Interviewer: A tyrosine sits on a helix of our target, a cyanobacterial rubrerythrin diiron-binding domain-containing protein, facing an 84-residue minibinder.

The target is: MVLLAPASPISASSRLDDRTQQAMIDAINDEYQARAFYTAVIEKYGNVRPFSNIVQAEERHAQRWYTLFARYGLSVPEDTFAGNVEAPETLQAACEMAVAAEIANVQMYDSFLEFVKEPDLRATFTQLRNVSQNNHKPAFERCVSRLAGREPGYVSIIGKGGCSRWV

The starting binder is: QLNLGKKLTPKQLKNQIKLDQRVINALENEIKELKALLKKEKKKGSNSKKSKKKIASLKAQIKQAKKFKTQYKKKKAQAKKQLQ

Structure prediction before any mutation:
Amino acid sequence: MVLLAPASPISASSRLDDRTQQAMIDAINDEYQARAFYTAVIEKYGNVRPFSNIVQAEERHAQRWYTLFARYGLSVPEDTFAGNVEAPETLQAACEMAVAAEIANVQMYDSFLEFVKEPDLRATFTQLRNVSQNNHKPAFERCVSRLAGREPGYVSIIGKGGCSRWV
Amino acid sequence: QLNLGKKLTPKQLKNQIKLDQRVINALENEIKELKALLKKEKKKGSNSKKSKKKIASLKAQIKQAKKFKTQYKKKKAQAKKQLQ
């Protein structure tokens, strides 16, 4: 995923403000959490779709953020989520949580686009937002529908989930 | 020799080395993609002002990515030396 954005805004007059730096930190941590969650699901339930496909996308998204952090001279946050996320008790619950997470992800990127000025960052947030809205969310919704008739008994989606993608 | 401004444990140094390598890998992938875009733009054979500006921009981005890659290789090497 290569963005043909304008030349880097490295000049002193274009230093990132605090909100934009925090948005970048929030975005890469979201990629870390998604990667950890999808990896935990794959470890528990096998190399199942859509998790197997989408975890590869999260790796590419993290790579994009690494290059942007280097461009802006920011220290890349350590991944504190790898190996620290538990998979839900059923695959159906995992797909339901992932739908909620993709919805929250779109909302997060839309909120960043209200204030981020830098063209390369705006292009990245827009692309990631569109991937979540138009690709990942529908894939997990199909997973939910496919499994709804297969999962006997009660499964609480709120047992691990909150309103945010990773609560 | 202690670095009083930094308190990196061996575990923290190992994590930094892994992260630096991930940044290096990402920059390598970006360079490959930029080179492919540059080759594609040159193959069009256009001499338009827009095409020349795009070629110059792609060349500048490749140069910058290579500079950052070199910086992160040095950063990784320094962390490895501290771990010894």

How do they meet?

Designer: That tyrosine is Tyr66. Two binder helices lie against it and its neighbours Gln63, Thr67, Ala70 and Arg71. All structures and binding effects here are computed, not measured. Each mutant is compared with the parent, the best design so far.

Interviewer: The binder's Ala26, in helix 1, rests against the target's Gln63 and Tyr66. What does Ala26Gln do?

Designer: It is predicted to weaken binding greatly, and no reliable pose emerges. Glutamine probably needs more room than this arrangement offers.

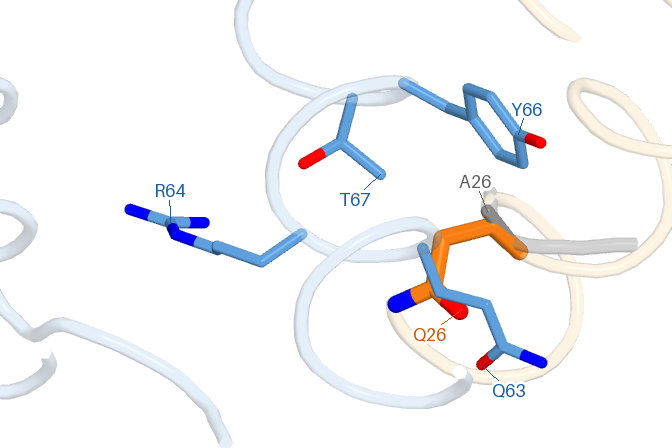
Ala26Gln on the parent's pose near Gln63 and Tyr66, with the old side chain gray, the new one orange and target residues blue. Here and below, any dashes link polar atoms that lie close in one sampled model; the text goes by what most predictions agree on, which may be fewer bonds.

Interviewer: What about Ala26Leu with Phe68Tyr? Phe68, in helix 2, touches the target's Ala70 and Arg71.

Designer: The pair is predicted to weaken binding sharply. With no trustworthy pose and two mutations, the blame can't be assigned.

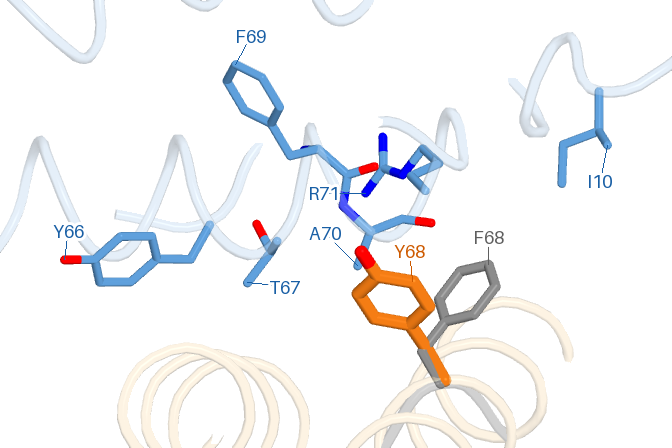
Phe68Tyr on the parent's pose, near the target's Ala70 and Arg71.

Interviewer: And Gln61Tyr with Gln71Glu, both in helix 2? Gln61 grazes the target's Leu3, while the binder's Gln71 has no lasting contact.

Designer: This mutant is predicted to strengthen binding and becomes the parent. Tyr61 hydrogen-bonds to the target's Ser8 backbone and lies against Ile10, while Glu71 stays unengaged. The tyrosine's reach could explain the gain, but neither mutation is tested alone.

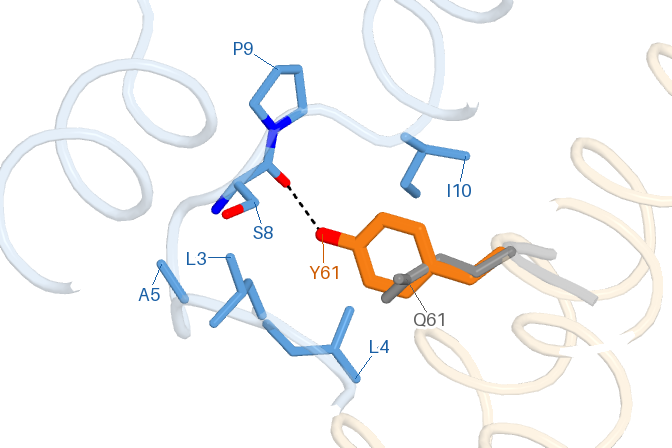
Gln61Tyr beside the target's Leu3, Ser8 and Ile10.

Interviewer: In helix 1, Glu33 touches the target's Met1 and Val2 and hydrogen-bonds to their backbone, and Leu34 touches Val2. What of Glu33Lys with Leu34Gly?

Designer: Together they are predicted to weaken binding severely, leaving no credible pose. Lysine reverses a charge and glycine tends to destabilize helices, so either could be responsible.

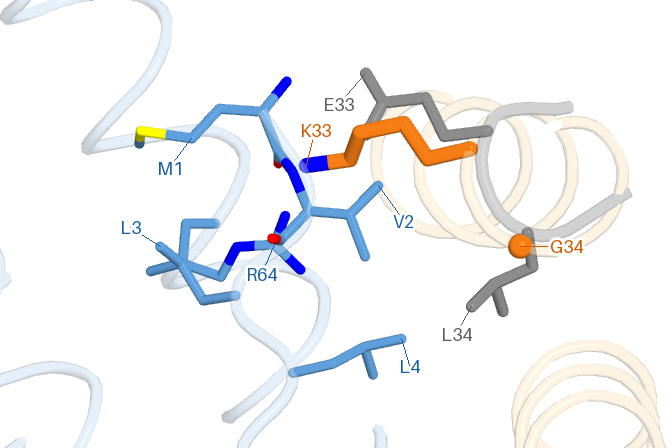
Glu33Lys and Leu34Gly on the parent's pose, near the target's Met1 and Val2.

Interviewer: And Phe68Tyr alone? In this parent, Phe68 leans on the target's Arg71.

Designer: It is predicted to weaken binding. Tyr68 touches Ala70 and Arg71 and hydrogen-bonds to the latter's backbone, but the binder's Glu33 loses its bond to Met1. The larger ring system may nudge the binder out of place.

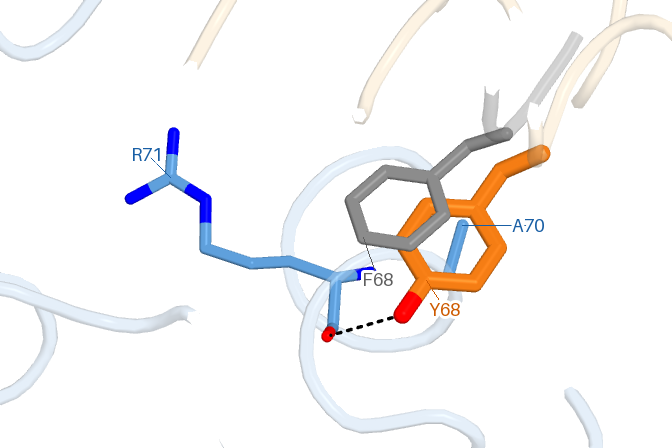
Phe68Tyr beside the target's Ala70 and Arg71.

Interviewer: Arg22, in helix 1, lies on the target's Tyr66, near the like-charged Arg35. How does Arg22Lys fare?

Designer: Lysine is predicted to strengthen binding, so it is carried forward. It keeps both neighbours, while the binder's Glu33 loses contacts with Met1 and Val2. The contacts don't explain this gain.

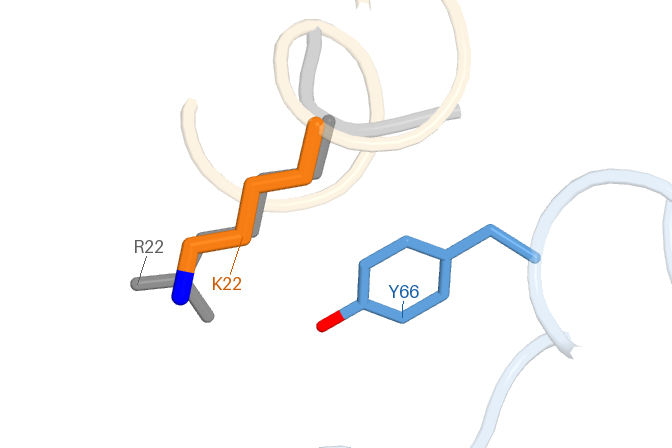
Arg22Lys beside the target's Tyr66.

Interviewer: What happens when Phe68, still against the target's Arg71, takes the mutation Phe68Leu?

Designer: This one is predicted to strengthen binding greatly, giving a new parent. Leu68 meets both Ala70 and Arg71, and the binder's Tyr61 and Gln64 also settle against Arg71. Its Asn15 stops packing against Glu78, and Tyr61 loses a backbone bond to Ala5. A compact aliphatic side chain probably seats helix 2 better than either aromatic ring.

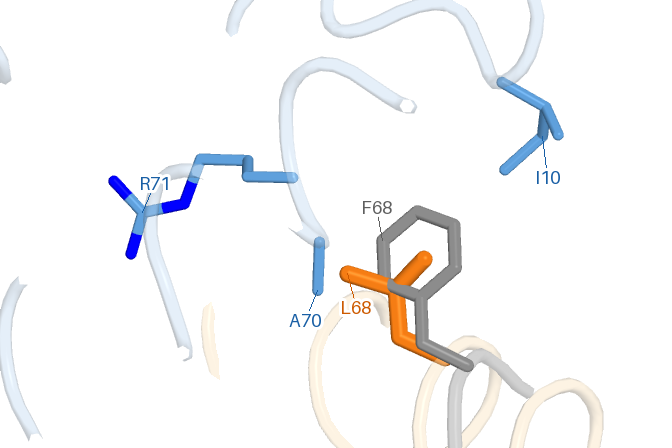
Phe68Leu among the target's Ile10, Ala70 and Arg71.

Interviewer: Leu19, in helix 1, now only brushes the target's loop at Val76, Pro77 and Glu78. What about Leu19Phe?

Designer: It is predicted to weaken binding substantially. Phe19 presses on Glu78, but the binder loses Asn15's hydrogen bond to that residue and Gln64's contact with Arg71. The ring seems to displace more useful interactions.

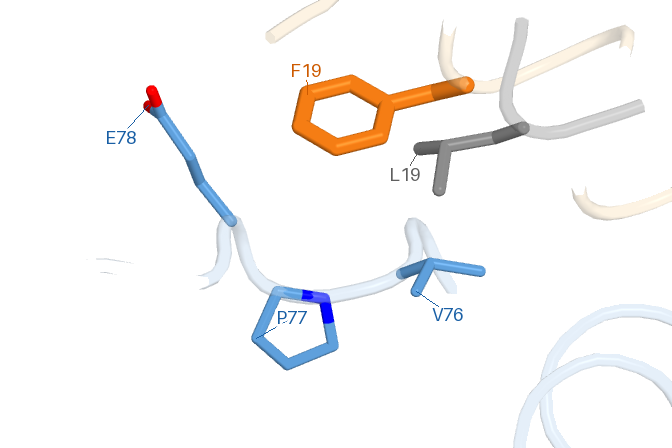
Leu19Phe beside the target's Val76, Pro77 and Glu78.

Interviewer: And Ala26Leu alone, where alanine still meets the target's Gln63 and Tyr66?

Designer: Even alone it is predicted to weaken binding drastically, with no dependable pose. Leucine is hydrophobic like alanine, which suggests that size is the problem.

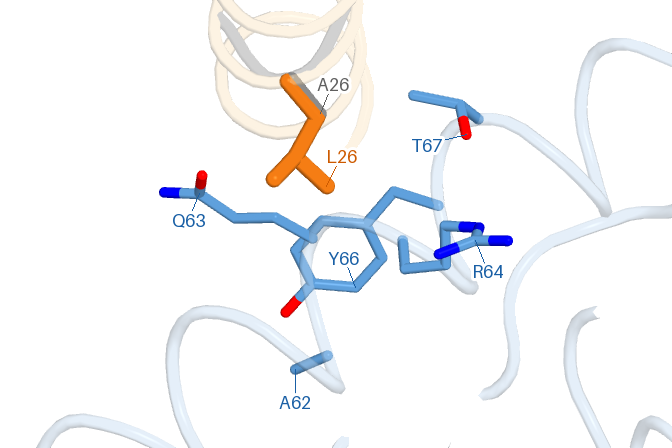
Ala26Leu on the parent's pose, near the target's Gln63 and Tyr66.

Interviewer: Glu30, in helix 1, touches the target's Thr67 and forms a salt bridge with Arg71. What does Glu30Arg do?

Designer: The charge reversal is predicted to weaken binding heavily, and the pose becomes uncertain. It likely replaces attraction to Arg71 with repulsion.

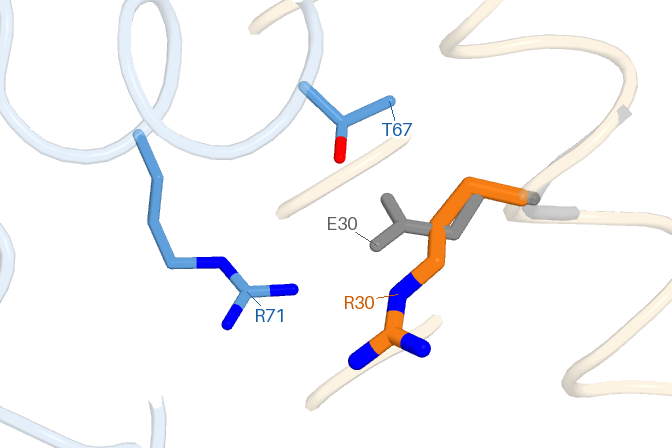
Glu30Arg on the parent's pose, near the target's Thr67 and Arg71.

Interviewer: How does Ala26Gln behave in the current parent, with alanine against the target's Gln63 and Tyr66?

Designer: Here it is predicted to leave binding about the same, and the parent stays. The binder adopts a different pose, with Gln26 hydrogen-bonded to the target's Arg60. Glutamine apparently finds room only when the binder moves.

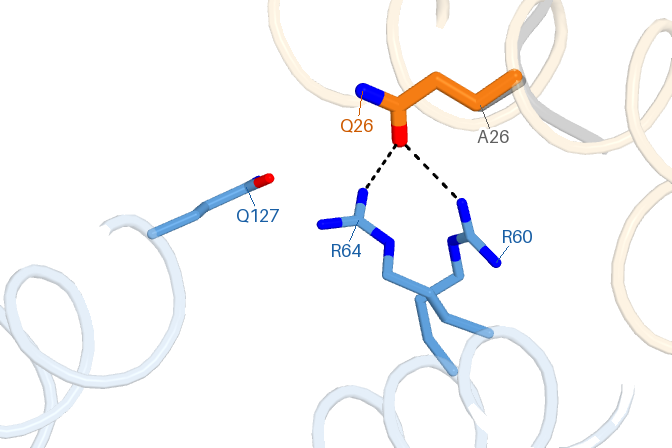
Ala26Gln near the target's Arg60, Arg64 and Gln127, with the parent laid onto the new pose.

Interviewer: Asn29, in helix 1, hydrogen-bonds to the target's Gln63. What about Asn29Leu?

Designer: Binding is predicted to change little, so asparagine remains. Leu29 merely skims Gln63, suggesting that the hydrogen bond contributes little.

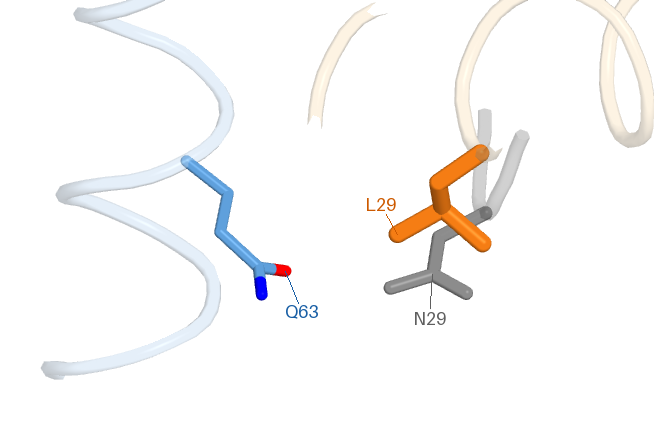
Asn29Leu beside the target's Gln63.

Interviewer: And Ala79Val, where helix 2 makes no consistent contact with the target?

Designer: It is predicted to make no real difference and isn't kept. Valine doesn't engage the target either, which probably explains why.

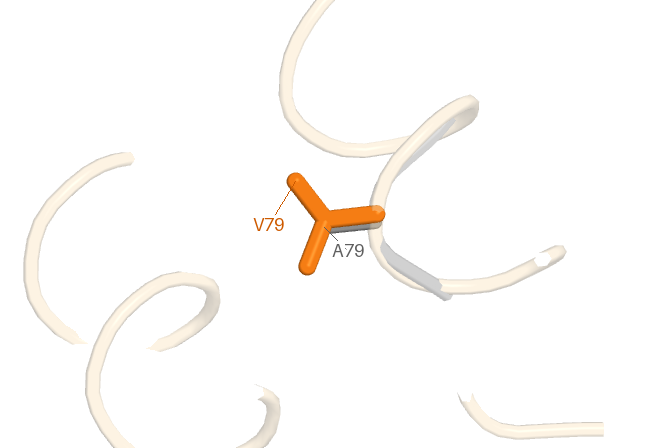
Ala79Val with the parent laid onto the new pose and no target residue close enough to draw.

Interviewer: The binder's Glu71 also lacks a stable contact. What does Glu71Trp do?

Designer: Tryptophan is predicted to weaken binding. It lies along the target from Pro6 to Pro9 and hydrogen-bonds to the backbone of Pro6 and Ala7, but the pose shifts. That shift may cost more than the new contacts repay.

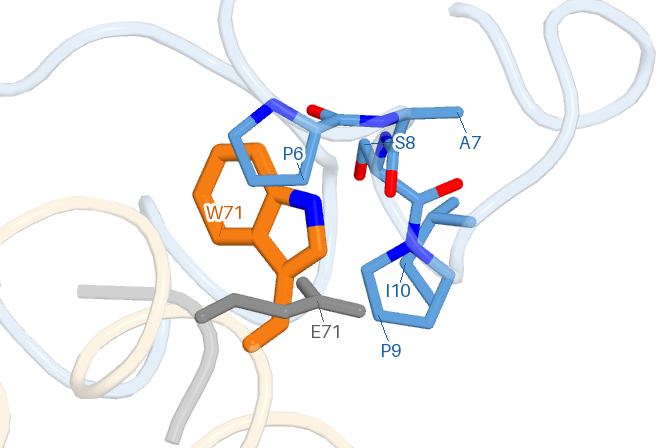
Glu71Trp beside the target's Pro6 through Ile10.

Interviewer: What about Ala26His, against the target's Gln63 and Tyr66?

Designer: It is predicted to weaken binding markedly, with no convincing pose. Crowding is again the likely cause, since none of the larger residues tried here reliably preserves the parent's arrangement.

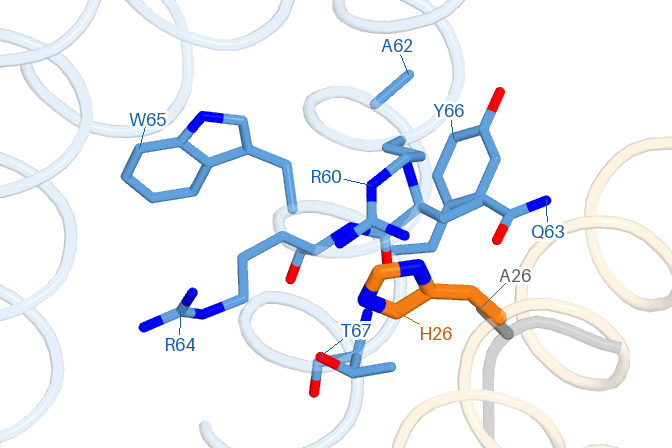
Ala26His on the parent's pose, near the target's Gln63 and Tyr66.

Interviewer: Which design comes out best?

Designer: The one carrying Arg22Lys, Gln61Tyr, Phe68Leu and Gln71Glu. It is predicted to bind far more strongly than the starting binder, with a confidently modelled interface.

Its sequence is: QLNLGKKLTPKQLKNQIKLDQKVINALENEIKELKALLKKEKKKGSNSKKSKKKIASLKAYIKQAKKLKTEYKKKKAQAKKQLQ

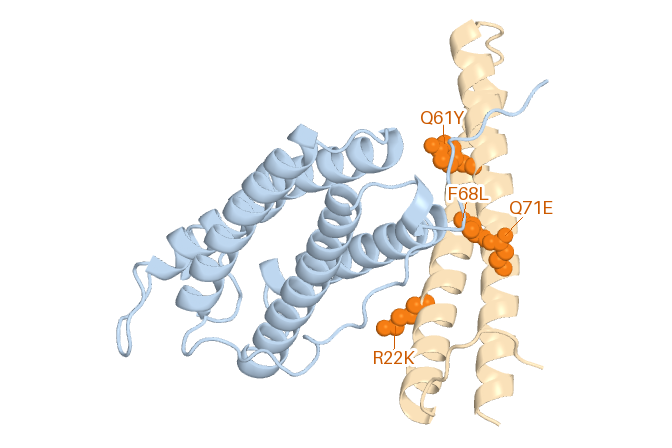
The final complex, with the target pale blue, the binder pale orange and side chains differing from the start as orange spheres.

Interviewer: So what does this target want from a binder?

Designer: On binder helix 1, the predictions favor a small residue at 26 against Gln63 and Tyr66, lysine over arginine at 22, and an acid at 30 to pair with the target's Arg71. Leu27 rests on Thr67 and Asn15 bonds to Glu78, though neither is varied.

On helix 2, they favor leucine at 68 against Ala70 and Arg71, flanked by Tyr61 and Gln64 on that arginine and Tyr72 on Ala70. Binder positions 29 and 79 tolerate the changes tried.

They disfavor bulk at binder position 26, a positive charge at 30, the aromatic rings tried at 19, 68 and 71, and lysine at 33 combined with glycine at 34. Extra contacts can be a poor trade when they disturb the fit along the target's helix.